Designing a minibinder against a fungal DUF427 protein

The target was a DUF427-domain-containing protein from Agaricomycetes, possibly one domain of a larger chain. Its site consisted of an exposed strand edge and the loops beside it.

Target sequence: MPTISVTLNTVPIASADSSKVVSVEGNHYFPPDSINTDILKLESDTQTVCGWKGTAAYYNAHMPTGVLVKDVAWVYPTPKEKAANIKQHVAFYKNLVEFKEE

Starting binder, 78 residues: QPFLDVESVYENEEDYNGYYYEVEVTRGGETETLYRYLSKSDSKRNARLKKKAFKVAEKYASKGFKVELSFEKADEKQ

Predicted starting complex, target first:
Amino acid sequence: MPTISVTLNTVPIASADSSKVVSVEGNHYFPPDSINTDILKLESDTQTVCGWKGTAAYYNAHMPTGVLVKDVAWVYPTPKEKAANIKQHVAFYKNLVEFKEE
Amino acid sequence: QPFLDVESVYENEEDYNGYYYEVEVTRGGETETLYRYLSKSDSKRNARLKKKAFKVAEKYASKGFKVELSFEKADEKQ
Repeated sequence: MPTISVTLNTVPIASADSSKVVSVEGNHYFPPDSINTDILKLESDTQTVCGWKGTAAYYNAHMPTGVLVKDVAWVYPTPKEKAANIKQHVAFYKNLVEFKEE
Repeated sequence: QPFLDVESVYENEEDYNGYYYEVEVTRGGETETLYRYLSKSDSKRNARLKKKAFKVAEKYASKGFKVELSFEKADEKQ
């Protein structure tokens, strides 16, 4: 089965079997056990609200080079009913990261 | 007293509502903001500017600055 992987400036930050990635509104939502938590930290004070998904919380990336990349990914920890399938799944800004299917 | 011996890096794009990268460097409690402009509609130019923003950020991080990189996301849907 194909694997979908995510890199930020060539640094791997997520990888999952494509069957476990959920597509919602053109964004890929990765399971919580598929992200690199050495780099991705759920520490941002940024929150955004979607009317039907709920409130999103945001990850920063602590790059190996020492650069902090702010708000690279989001998650719905307590989603509304219609978004239950993406609970705790992590989506990445398509213009920041690179996706690769193998 | 120059706070930073840092040149702000700034590229003019066409004047339109688009994404840009913002690089902030901090040393000794003082912050200098560097940023780039990029076209929403030109993916090759955006990729090139992204790579350049990371290179600038990494250069300052290697010099011991606290470096934060952010991206304008005003029109991306979550």

All structures and outcomes here came from computational prediction of the interface, and none was measured.

The target's edge ran from Gly66 to Lys70, with Leu8, Asn9 and Thr65 nearby and a loop patch formed by Tyr93, Asn95 and Leu96. The binder's third strand paired with that edge through the backbones of its Val67 and Leu69. Its helix supplied Lys50, Phe54, Ala57 and Glu58, while its Tyr19, Tyr21, Phe71 and Lys73 met the loop patch. Each variant was made from the best design at that point, called the parent, and compared with it. Changes always refer to binder residues.

1. Predicted affinity after Leu69Ile/Phe71Lys was reduced. Both positions lay on the pairing strand. Ile69 kept the backbone hydrogen bonds to target Leu68 and Lys70, but its side chain rested on target Val67 instead of Val69. Lys71 still touched target Asn95 and Leu96. Elsewhere, binder Lys50 lost its bond to the Asn95 backbone and binder Phe54 left target Leu8. Altered branching or a charge beside a leucine could have disturbed the fit. The starting design remained the parent.

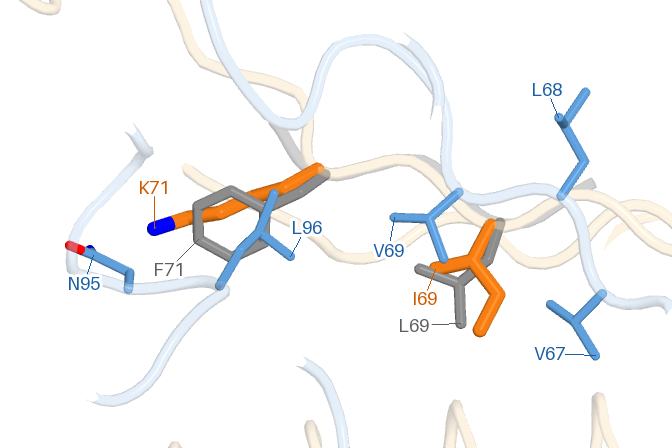
Leu69Ile/Phe71Lys near target Val67, Val69, Asn95 and Leu96, with old side chains in gray, new ones in orange and target residues in blue. The close-ups each come from a single predicted structure, whose polar contacts are dashed; a bond that most other predictions lack is treated as absent in the text.

2. After Ala57Val/Ser70Tyr, computed affinity stood far below the parent's. Val57, on the helix, touched target Val67 as alanine had, and Tyr70, on the strand, touched target Lys70 as serine had. The contacts did not explain so large a drop. Both residues grew, so crowding was possible, and the pair was discarded.

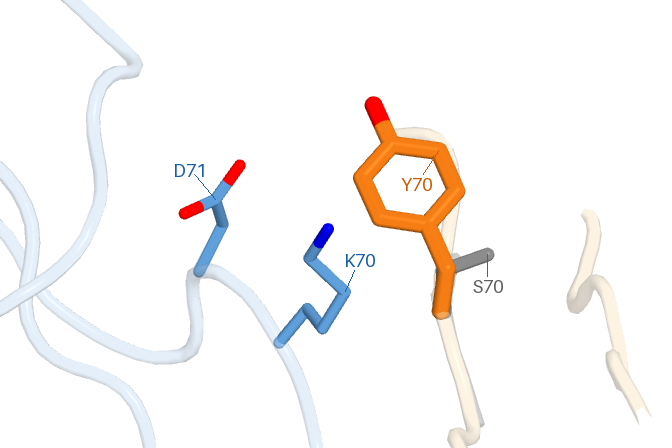
Ser70Tyr beside target Lys70 and Asp71.

3. In the Ser70His/Glu76His variant, the binder's modelled hold on the target was about the same. His70 stayed against target Lys70, suggesting that this position could accommodate a ring. In the binder's tail, His76 kept the glutamate's contact with target Tyr93 and added a hydrogen bond to Asn95. Exposed hydrogen bonds compete with water and often add little. Neither change was kept.

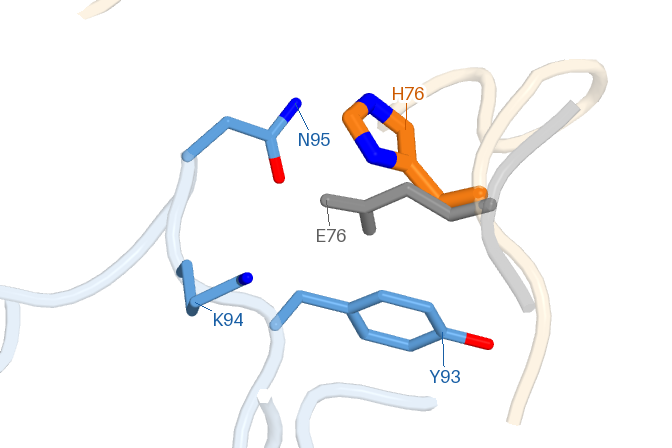
Glu76His beside target Tyr93, Lys94 and Asn95.

4. The short version for Tyr19Phe/Gln78Asn was no real change in predicted binding. Phe19, on the first strand, lay against target Asn95 without needing the tyrosine hydroxyl. At the binder's tip, Asn78 retained target Lys53 and Trp74, gave up Tyr93, and formed hydrogen bonds with Tyr29, Tyr58 and Tyr76. The tail seemed able to swap partners without much consequence, and the parent stayed.

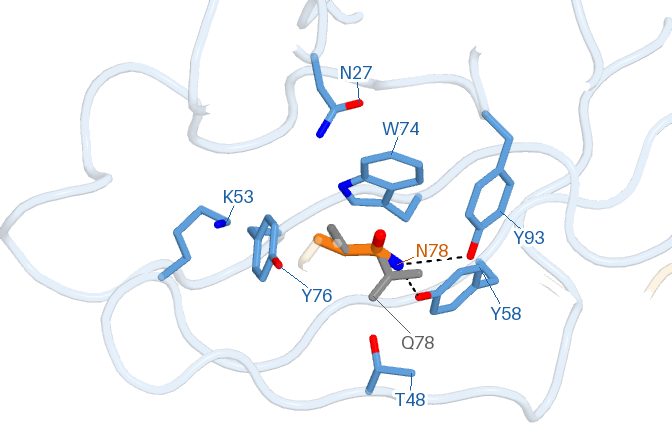
Gln78Asn among target Lys53, Tyr58, Trp74, Tyr76 and Tyr93.

5. For Phe71Gly/Lys73Glu, the bottom line was that computed binding was essentially unaffected. Gly71 only grazed target Asn95 and Leu96, where the ring had been seated. Glu73 lost the lysine's contact with target Tyr93 and merely brushed Asn95, while binder Lys50 lost its bond to the Leu96 backbone. Apparently the ring and the lysine at this end of the strand were dispensable, though the variant offered no gain and was set aside.

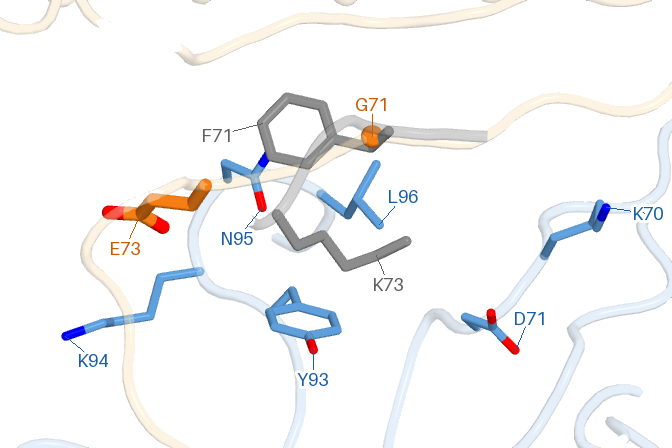
Phe71Gly/Lys73Glu near target Tyr93, Asn95 and Leu96.

6. Predicted affinity after Val6Ala/Tyr19Arg improved. Loop position 6 made no lasting target contact with either residue, and Arg19 only skimmed target Asn95, which the tyrosine had leaned on. No new contact accounted for the gain, so an indirect effect on the binder's shape or surface charge was only a guess. Both changes went into the new parent.

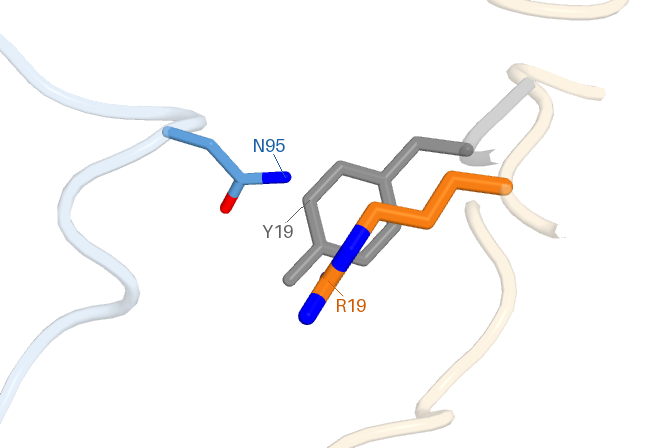
Tyr19Arg near target Asn95.

7. With Val67Glu/Glu68Gln, expected affinity fell far below the parent's. No reliable bound arrangement emerged. In the parent, binder Val67 had covered target Val67 and bonded to the Leu68 backbone, while binder Glu68 had lain across target Leu68 and Lys70. The pair put a charge at a hydrophobic contact and removed one beside a lysine. Either could have unsettled the strand pairing, and both were dropped.

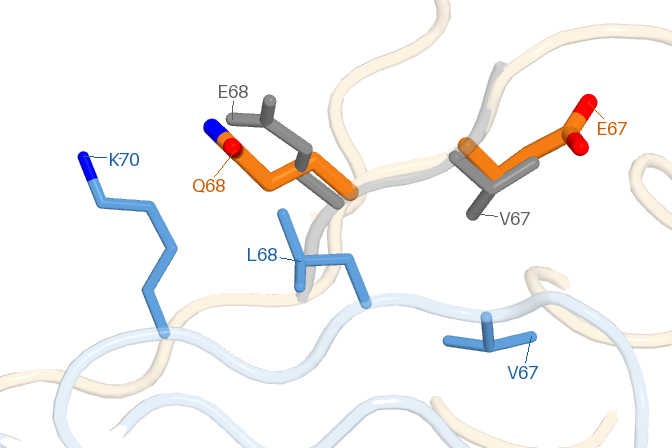
Val67Glu/Glu68Gln with target Val67, Leu68 and Lys70.

8. In the Phe54Asp/Glu68Asp variant, the predicted hold was much weaker. Again the binder could not be placed with confidence. Its Phe54 had reached from the helix onto target Leu8, Asn9 and Val69, a largely nonpolar surface poorly suited to a small carboxylate. Asp68 also had less reach toward target Leu68 and Lys70 than glutamate. Their separate costs were unknown, and the parent was retained.

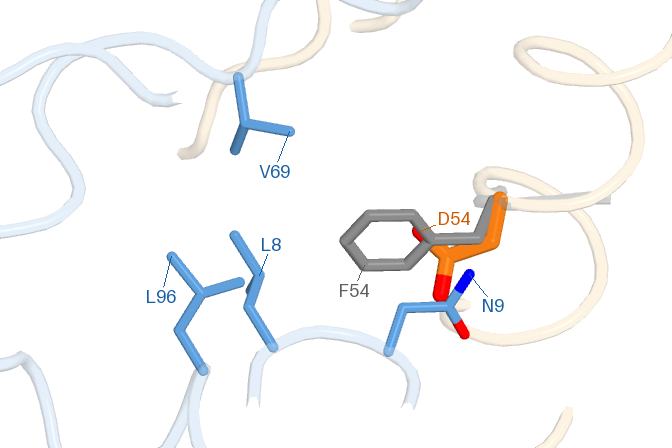
Phe54Asp near target Leu8, Asn9 and Val69, with the variant laid onto the parent's pose.

9. For Ala57Val/Glu68Phe, the short version was much worse predicted binding. Val57 still met target Val67, and Phe68 still lay on target Leu68 and Lys70, although without a charge to complement the lysine. Binder Phe71 gained contact with target Val69, but binder Tyr21 lost its bond to the Asn95 backbone. Ala57Val had also accompanied the large drop in variant 2, hinting at limited room under the helix without proving it. Neither change was adopted.

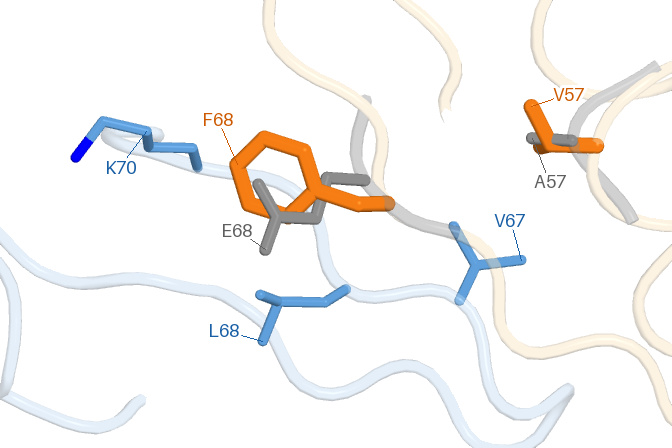
Ala57Val/Glu68Phe beside target Val67, Leu68 and Lys70.

10. Leu69Lys/Lys77Tyr came down to far poorer computed binding. The binder shifted, and Lys69 barely reached target Leu68 and Lys70, losing the leucine's backbone bonds and its packing on Val69. Binder Val67 also lost its backbone bond, and binder Glu68 left target Leu68. In the tail, Tyr77 made only glancing contacts, including target Asn27, which the lysine had also brushed. A charge facing the hydrophobic edge was the likelier cause of the unzipping. The parent stayed.

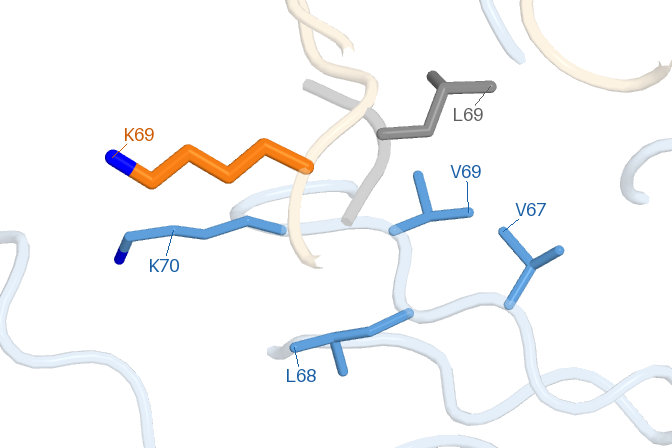
Leu69Lys along target Val67, Leu68, Val69 and Lys70.

11. Modelled affinity after Val67Tyr/Leu69Asn was sharply reduced. The binder moved off its strand pairing, with Tyr67 landing on target Asn95 and Leu96 and Asn69 just grazing Tyr93. Binder Glu68 lost both target Leu68 and Lys70. Backbone bonds can in principle form with most residues, but here they seemed to depend on well-fitting aliphatic side chains alongside. The variant was rejected.

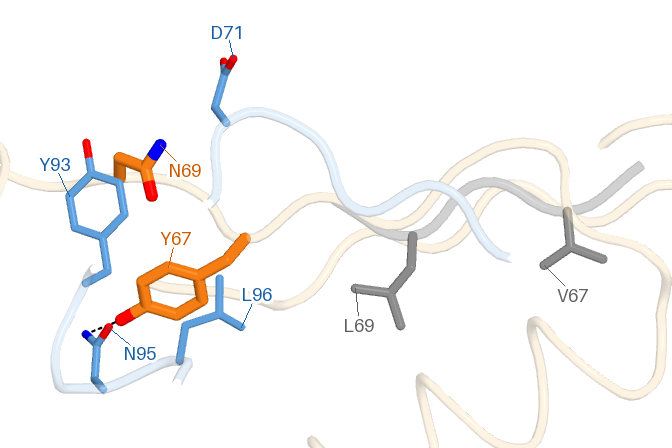
Val67Tyr/Leu69Asn near target Tyr93, Asn95 and Leu96, with the old binder laid onto the new pose.

12. After Val67Thr/Lys77Met, predicted affinity stood below the parent's. Threonine is close to valine in shape, and Thr67 kept the backbone bond to target Leu68, but lost the packing on target Val67. Met77 settled on target Tyr93, where the lysine had only brushed Asn27. Binder Gln78 lost Tyr93, and binder Tyr21 lost its bond to target Asn95. The result fitted a preference for a nonpolar residue at 67, though the tail could have contributed. Neither change was kept.

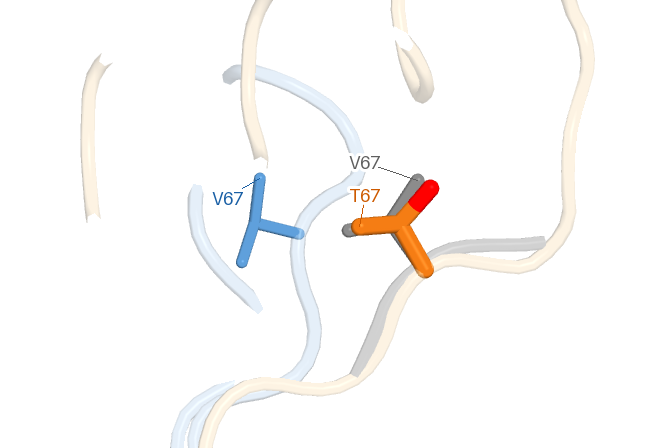
Val67Thr opposite target Val67.

13. In the Arg27Val/Lys50Arg variant, the computed hold was weaker. Binder position 27, on the first strand, had no steady target contact either way. In this parent, Lys50 had bonded to the backbones of target Asn95 and Leu96 and formed a salt bridge with Glu98. Arg50 kept only the Asn95 bond and the packing on Leu96, while binder Phe54 picked up target Met63. The broad guanidinium group may have fitted less well, or Val27 may have acted indirectly. The parent was unchanged.

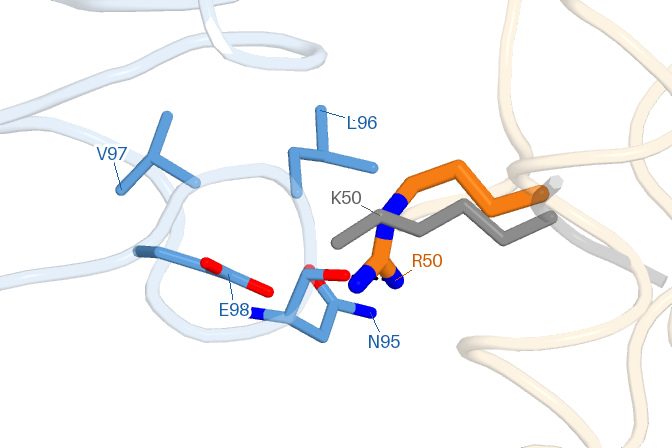
Lys50Arg beside target Asn95, Leu96 and Glu98.

14. The short version for Ala61Phe/Glu68Asp was far worse expected binding. Binder Ala61, on the helix, had sat against target Gly66, and the phenylalanine extended onto Thr65 too. Asp68 lost target Lys70 and scarcely touched Leu68. Some hydrophobic contacts appeared elsewhere, but the hydrogen bonds from binder Tyr21 to target Asn95 and from binder Glu58 to target Asn9 disappeared. A ring wedged under the helix and a shortened acid were both plausible causes, and both were discarded.

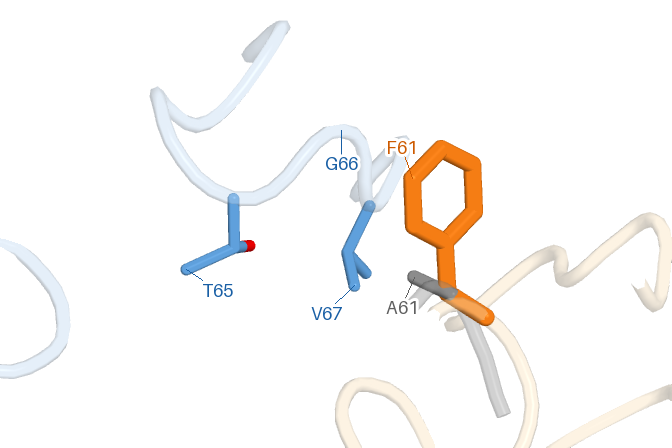
Ala61Phe beside target Thr65, Gly66 and Val67.

15. On Tyr21Glu/Phe54Arg, the bottom line was much poorer predicted binding. No dependable pose was found. Binder Tyr21 had bonded to the target's Asn95 backbone and covered Leu96, while binder Phe54 had covered target Leu8, Asn9 and Val69. Replacing both rings with charges probably stripped away important nonpolar packing. Position 54 had now fared badly with either charge, although never tested alone. The parent stayed.

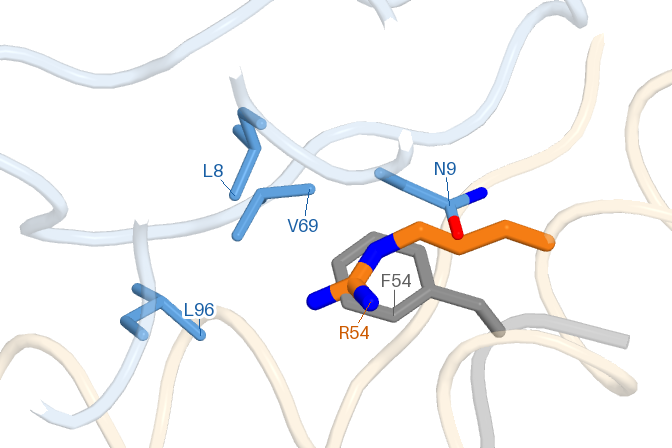
Phe54Arg near target Leu8, Asn9 and Val69, with the variant laid onto the parent's pose.

16. Computed affinity after Lys50Leu/Phe71Leu improved. Leu50 gave up the lysine's backbone bonds and its salt bridge to target Glu98, keeping only the packing on Leu96. Leu71 touched target Tyr93 as well as Leu96, whereas this parent's phenylalanine had reached only Leu96. Binder Leu38, on the second strand, gained contact with target Asn95, and binder Lys73 left Tyr93. A compact hydrophobic cluster seemed to suit Leu96 better, which also suggested that lost polar bonds alone had not explained variant 13. Both leucines were carried forward.

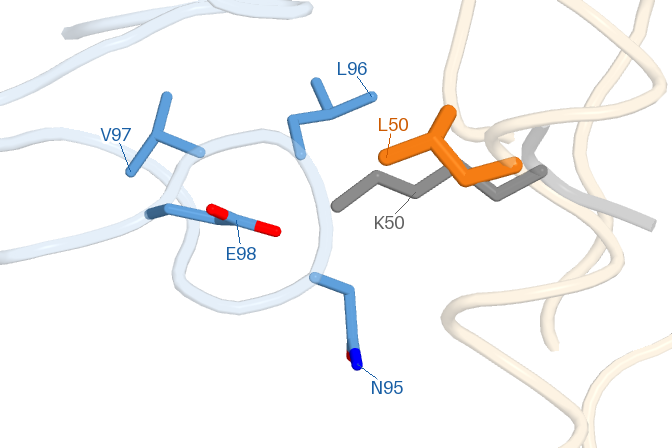
Lys50Leu beside target Asn95, Leu96 and Glu98.

17. With Asn17Asp/Lys73Glu, predicted affinity stood about level with the parent's. Neither loop position 17 nor strand position 73 held a steady target contact before or after. The added negative charge presumably faced solvent, consistent with the tolerance of Glu73 in variant 5. These changes were not kept.

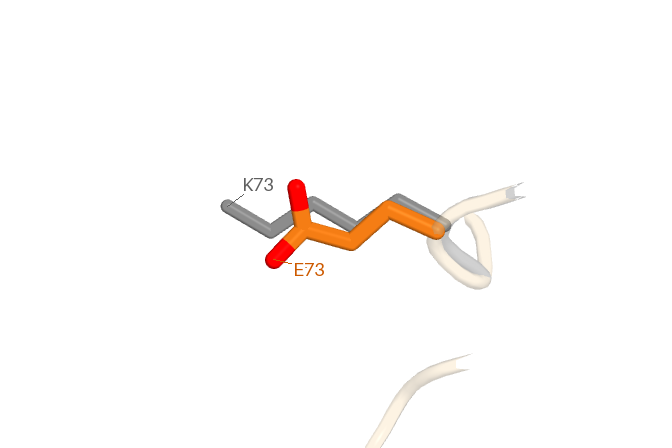
Lys73Glu, with no target residue close enough to be drawn.

The best design overall was variant 16, carrying Val6Ala/Tyr19Arg/Lys50Leu/Phe71Leu. It had a confidently modelled interface and was predicted to bind better than the start.

Final sequence: QPFLDAESVYENEEDYNGRYYEVEVTRGGETETLYRYLSKSDSKRNARLLKKAFKVAEKYASKGFKVELSLEKADEKQ

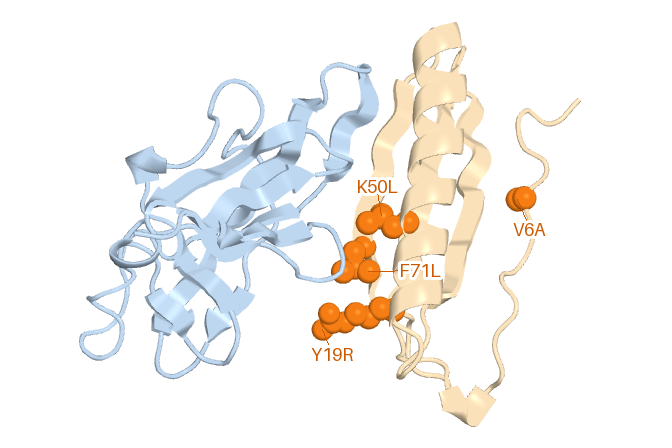
The final complex, with the target in pale blue, the binder in pale orange and side chains that differ from the start as orange spheres.

Because changes came in pairs, preferences at single positions remained inferences. Above all, the predictions favored intact pairing with the target's strand edge. That meant aliphatic binder Val67 and Leu69 bonded to the backbones of target Leu68 and Lys70, with binder Glu68 long enough to cover Leu68 and form a salt bridge with Lys70. On the helix, they favored aromatic Phe54 over target Leu8 and Val69, Glu58 bonded to target Asn9, and small residues at 57 and 61. Around target Leu96, they favored binder Leu50 and Leu71 together, with Tyr21 bonded to the target's Asn95 backbone.

Binder positions 17 and 73 looked permissive, and extra hydrogen bonds from the tail brought no predicted gain. The things to avoid were charged or polar residues at binder positions 54, 67 and 69, loss of the Tyr21 ring or the glutamate at 68, and added bulk where the helix lay close to the target.